# Side-chain substitutions in a minibinder against an EfeO-type cupredoxin-like protein

## The starting design

The target is a bacterial EfeO-type cupredoxin-like domain-containing protein, and the binder has 67 residues.

Target: MHKAILLFPLALAACGGSPSSSGPAMVSLRVSGVNPSTISVMAGAQLQFTNEDTVNHQVASNDCSELSSPILAAGGSFTATMGAGPKTCAFSDALRPGETAFQGTVTVGQSSTGDAGYGNPYGP

Starting binder: SNLLQQIQVAVPASKASERADEDQIQETQRYIRKYEKKGTDKNALRRLKRNLEIFRELLRIVRAAMA

A model of the two together, with the target as the first chain:
Amino acid sequence: MHKAILLFPLALAACGGSPSSSGPAMVSLRVSGVNPSTISVMAGAQLQFTNEDTVNHQVASNDCSELSSPILAAGGSFTATMGAGPKTCAFSDALRPGETAFQGTVTVGQSSTGDAGYGNPYGP
Amino acid sequence: SNLLQQIQVAVPASKASERADEDQIQETQRYIRKYEKKGTDKNALRRLKRNLEIFRELLRIVRAAMA
């Protein structure tokens, strides 16, 4: 029970690594609410929620099961891998449902299924 | 496993943690009563009830660690 000591947050997007523009999109849970409250990502993209507040928060969605986090204590984080799109995922704080400050929306773009579309927009 | 580590790090066995868990339990019970009365969003109600159990267990753990 009291392994209160952990040394490796494996969620470390290392400062030594470049802050990738194609890395996880970020959403902060703050005392005043979720920021940003709306975000668009590609299918399969990673979306990281970080609790920057001092109280517990929990991400939940009735629309998209991948937006289902554990309880996040202060400083905790959770990374969702978004499923296939196109779709719109409303999410909220399961600990205080109905609090509009902690409600948001993830819009998932068209699935680029295994990049089999090869239609990476750079070429064709 | 990362989840468990995050939870363990963020919940020290202290009087402050005990009070925070007590407050969380009371707040969660208020939301449960509200959602039972309204009957809307059955998934939210289910999550609240599960979370109440989690916070009660965390409170027991914090109290045991302080004893």

The binder sets two helices against target loops. On helix 1, Q24 hydrogen-bonds to target N56, E27 forms a salt bridge with target R96, and Y31 and Y35 rest against target P97. On helix 2, N43 and R47 meet target N62, A44 and L48 flank target P97, and N51, I54 and F55 cover target I71.

All structures and outcomes are computed rather than measured, with each effect taken from a comparison of predicted interfaces. Each candidate is judged against the parent sequence, the best design up to that point. Substitutions always refer to the binder.

## The N-terminal loop and helix 1

The first candidate combines L3W, in the N-terminal loop beside target P70, with Q24T, at the hydrogen bond to target N56. It is predicted to impair binding severely, and no reliable binding arrangement emerges. Threonine may be too short to reach N56, although the bulky tryptophan could also be responsible.

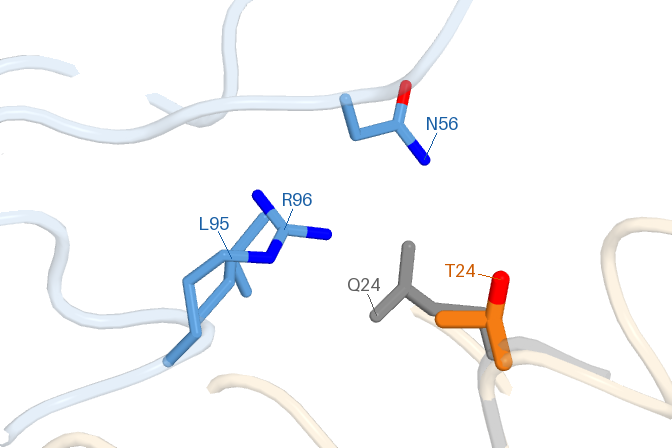
Q24T overlaid on the parent pose near target N56, L95 and R96, with the old side chain gray, the new one orange and target residues blue. Each close-up shows one of several predicted models, with close polar atoms joined by dashes; the discussion ignores those that don't recur across predictions.

V9G and A10P in the loop accompany V62I in helix 2, all at positions without persistent target contact. This candidate outperforms in silico and becomes the parent sequence. G9 and P10 only graze the target around A73, but binder Q8 gains contact with target P70 and a backbone hydrogen bond to target A73. Binder N43 also gains a hydrogen bond to target N62. Flexible glycine beside rigid proline may help the loop settle, although no substitution is isolated.

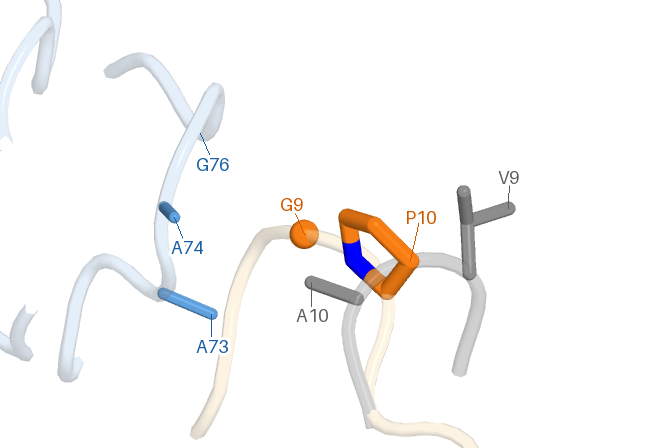
V9G and A10P near target A73, A74 and G76, with the old binder overlaid on the new pose.

## Around target P97 and N62

D41N changes a loop residue that brushes target N62, and L48W enlarges a side chain lying against target P97. The pair is expected to reduce affinity. W48 keeps that contact and hydrogen-bonds to the backbone of target A94, but binder N43 loses target N62 and binder Y31 loses target R96. The large ring may displace its neighbors.

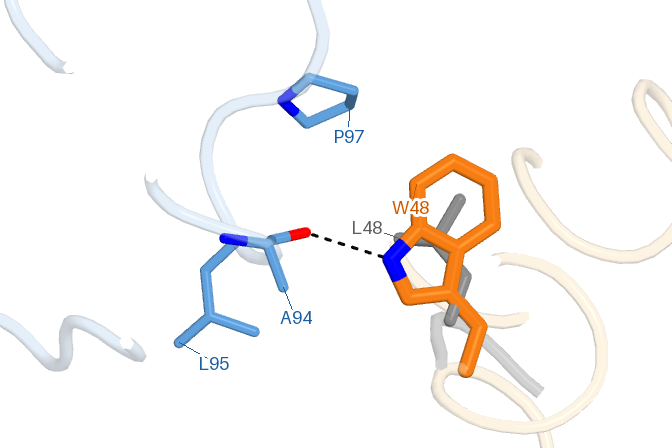
L48W beside target A94, L95 and P97.

The next candidate carries Q8E, G9D and L48I. In the parent sequence, Q8 touches target P70 and L72 and bonds to the backbone of target I71 and A73, G9 skims target A73 and G76, and L48 meets target P97. It underperforms badly in silico, and its placement is uncertain. Adjacent negative charges may unsettle the loop, or branched isoleucine may fit poorly against the proline.

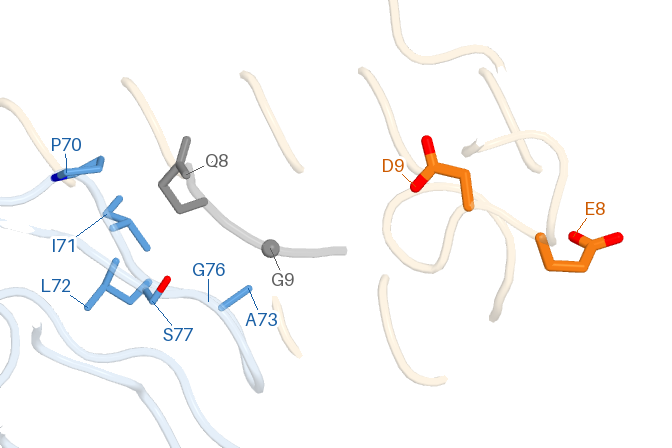
Q8E and G9D overlaid on the parent pose near target P70–A73, G76 and S77.

Y31D replaces a ring lying against target R96 and P97, while N43S shortens a hydrogen-bond partner of target N62. Binding is predicted to be greatly impaired, with no dependable model of the complex. Aspartate probably cannot replace the broad aromatic surface, and serine may fall short of N62.

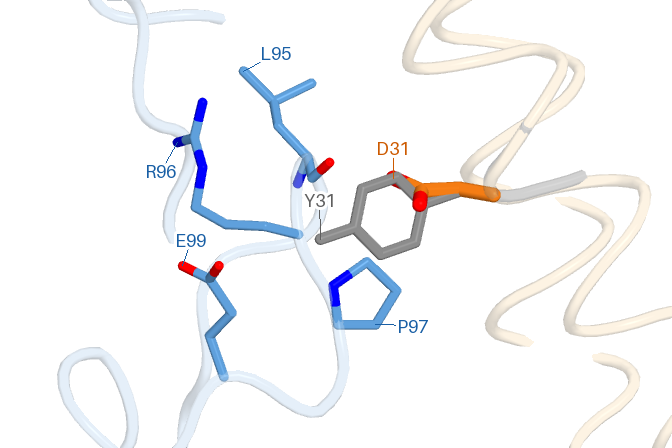
Y31D overlaid on the parent pose near target L95, R96, P97 and E99.

## The polar contacts at target N56 and Q58

S17A and D21Y in helix 1 join L58I in helix 2, where none of the original residues holds a lasting target contact. Predicted affinity is essentially unchanged, so the parent sequence stays. Y21 reaches target N56 with a hydrogen bond and binder I7 gains contact with target A73, yet these additions bring no net benefit here.

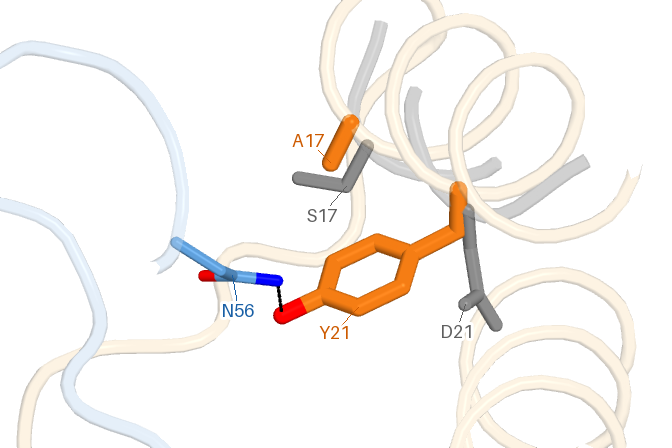
D21Y and S17A, with target N56.

D41E lengthens the residue at the edge of target N62. It comes with N51V, at a residue that hydrogen-bonds to target Q58 and touches target I71 and L95. The candidate underperforms in silico. V51 preserves the nonpolar contacts but cannot form the side-chain hydrogen bond, a plausible cost, and E41 drifts out of contact.

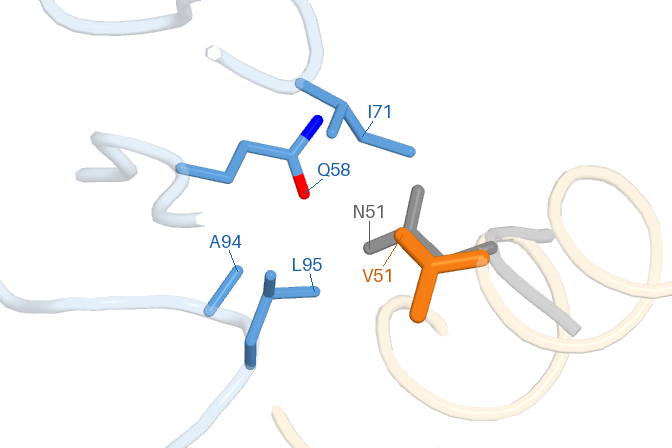
N51V among target Q58, I71, A94 and L95.

Q24K alters a partner of target N56, and Y35R replaces a tyrosine that rests on target P97 and hydrogen-bonds to its backbone. A large reduction in affinity is expected, and the binder finds no convincing position. Both new side chains are flexible and positive, which may suit neither the proline surface nor the vicinity of target R96.

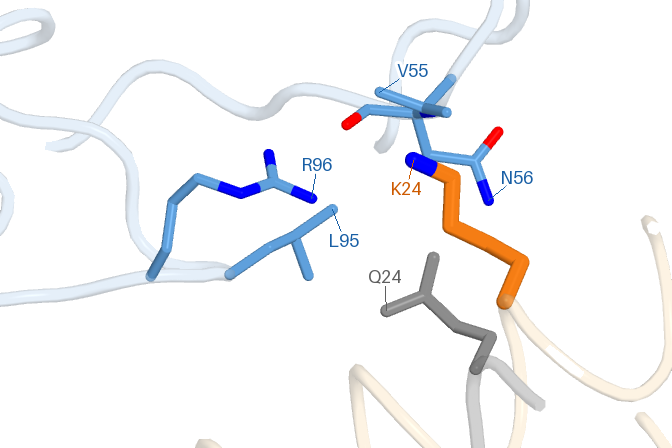
Q24K overlaid on the parent pose near target V55, N56, L95 and R96.

## Helix 2 against the target loops

Q5E changes a loop residue that grazes target P70, and L48F places a ring where leucine meets target P97. Together they are predicted to impair binding sharply. F48 touches target R96 and P97, and the binder shifts. Binder K34 gains a salt bridge to target E99, but binder Y31 leaves target P97 and binder Q8 loses its backbone bond to target A73. Extra bulk may force the rearrangement.

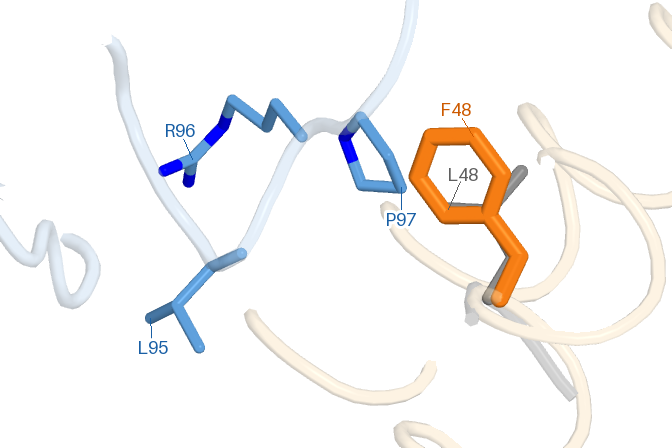
L48F near target L95, R96 and P97, with the old binder overlaid on the new pose.

G9R, A44N and I54L alter residues that respectively skim target A73 and G76, abut target P97 and contact target I71. This candidate underperforms by a wide margin in silico and yields no trustworthy pose. Asparagine may crowd the space that alanine fills, but lost loop flexibility or the reshaped side chain at position 54 could also contribute.

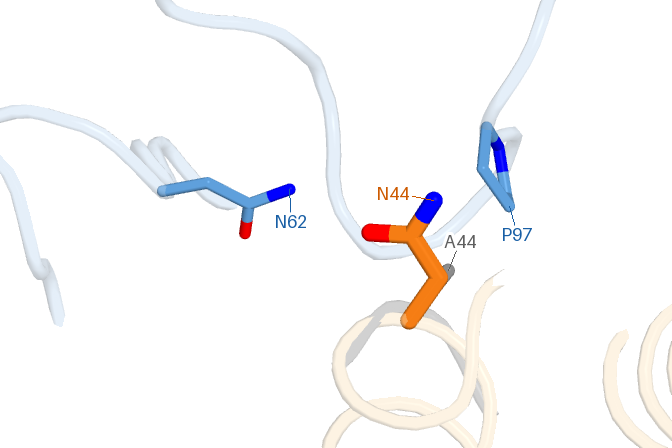
A44N overlaid on the parent pose near target N62 and P97.

N43K replaces a hydrogen-bond partner of target N62, and L48M again varies the contact with target P97. Affinity is expected to fall. M48 retains its contact, but K43 only brushes N62, binder A44 leaves target P97, and binder R47 loses its bond to the backbone of target S61. The longer side chains may loosen this end of helix 2.

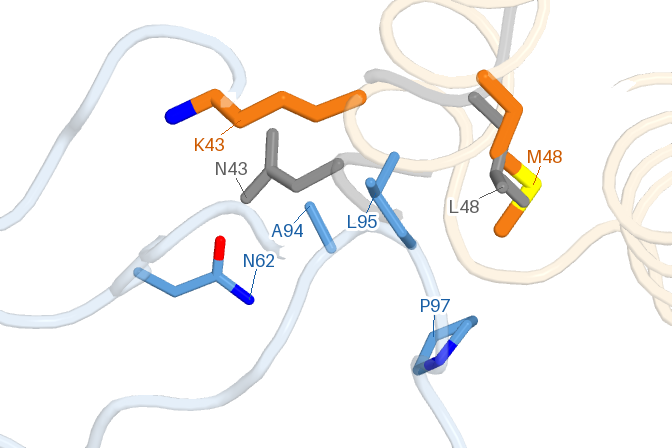
L48M and N43K near target N62, A94, L95 and P97.

## The interface periphery

D21Y returns, now with A65I near the end of helix 2; neither original residue engages the target consistently. The pair is predicted to improve binding and becomes the parent sequence. Y21 again hydrogen-bonds to target N56 and binder I7 meets target A73, while I65 stays off the interface. The same gains appeared earlier without benefit, so contacts alone do not explain the difference.

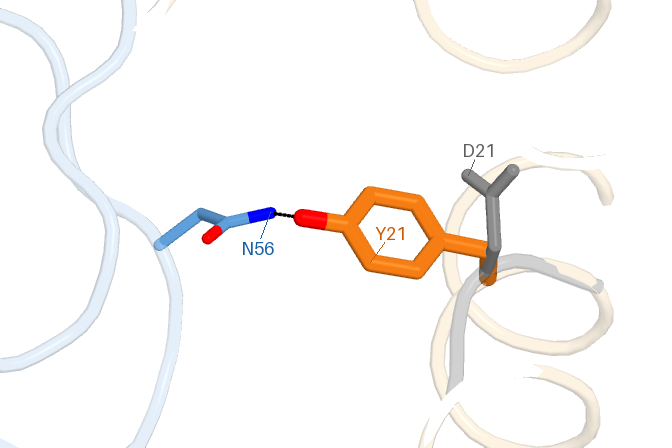
D21Y beside target N56.

L4A in the loop and K49R in helix 2 affect positions with no regular target partner. The candidate performs comparably in silico and is not carried forward. Neither new residue engages the target, consistent with tolerance at these sites.

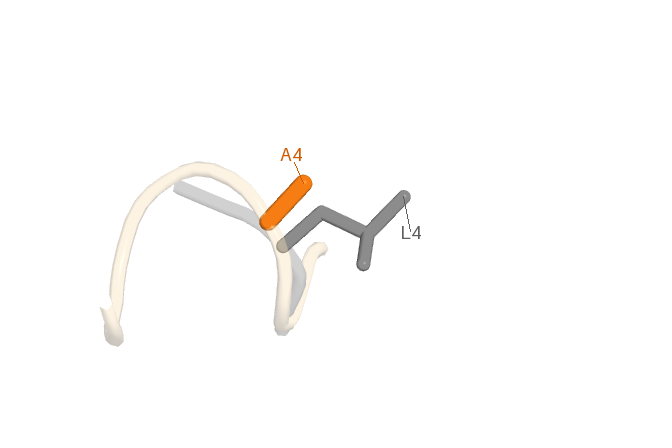
L4A, with no target residue close enough to draw.

## The aromatic contacts and outlying positions

Q6I changes a residue whose backbone bonds to target I71. Alongside it, Y35V replaces the tyrosine at target P97, and F55V replaces the ring against target I71 and L95. Affinity is expected to drop steeply. I6 loses the backbone bond, V35 touches P97 without a hydrogen bond, and V55 merely grazes target N56. Binder I54 also leaves target I71, suggesting that valine underfills this hydrophobic patch.

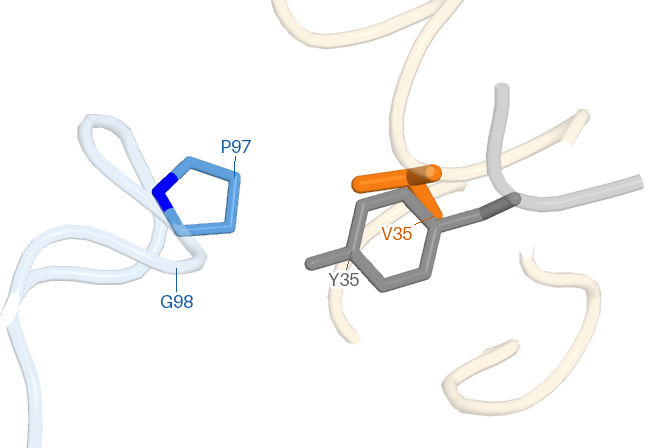
Y35V near target P97 and G98.

A13K in the loop and R56E in helix 2 change the charge at positions lacking stable target contact. This candidate underperforms in silico. Both remain off the interface, although binder I7 loses target A73. An indirect effect on the loop is possible, but the contacts offer little explanation.

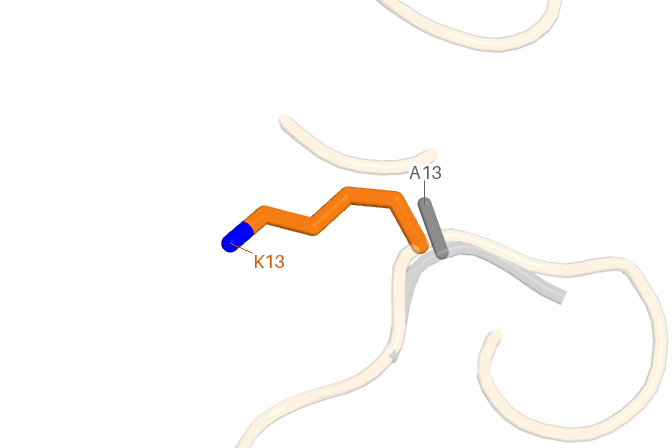
A13K, with no target residue close enough to draw.

Y31H and Y35F alter the tyrosines at target P97, which hydrogen-bond to target E99 and the P97 backbone, respectively. N43V accompanies them, replacing a hydrogen-bond partner of target N62. The predicted impairment of binding is large. Both rings still meet P97 and V43 still touches N62, but those hydrogen bonds disappear, as do the contacts of position 31 with target R96 and binder A44 with target P97. Packing alone appears insufficient.

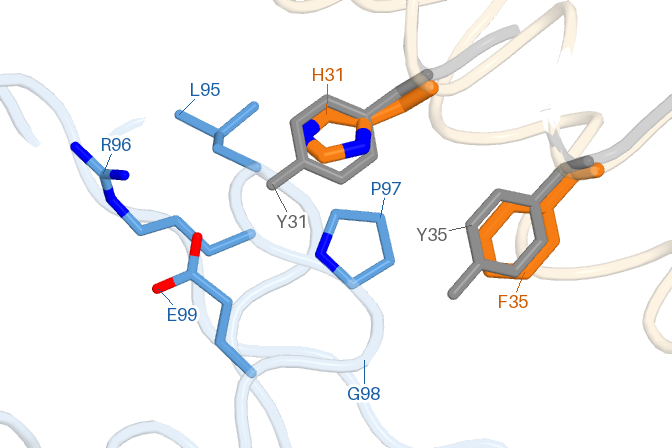
Y31H and Y35F beside target L95–E99.

## What the target favors

The best design carries V9G, A10P, D21Y, V62I and A65I. It far outperforms the starting design in silico, and its interface is predicted with confidence.

Final binder: SNLLQQIQGPVPASKASERAYEDQIQETQRYIRKYEKKGTDKNALRRLKRNLEIFRELLRIIRAIMA

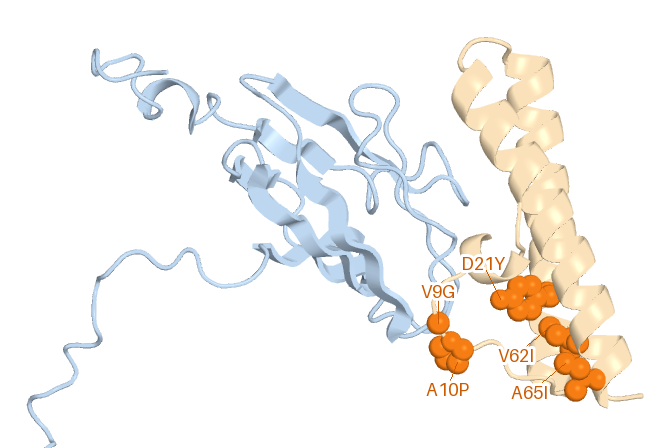
The final complex, with the target pale blue, the binder pale orange and side chains that differ from the start shown as orange spheres.

Because substitutions came in groups, individual preferences remain inferences. Around target P97, the predictions favor binder tyrosines at 31 and 35, a small alanine at 44 and leucine at 48. Over target I71 and L95, they favor the hydrophobic I54 and F55, with N51 also bonding to target Q58.

The favored polar contacts are binder N43 and R47 at target N62, and binder Q24, joined by Y21, at target N56. Binder residues 6–8 run along target P70–A73 and form backbone hydrogen bonds, possibly helped by the following glycine and proline.

The predictions disfavor candidates that remove these hydrogen-bonding groups, shrink the interface aromatics, replace L48, enlarge A44 or add charge to the N-terminal loop.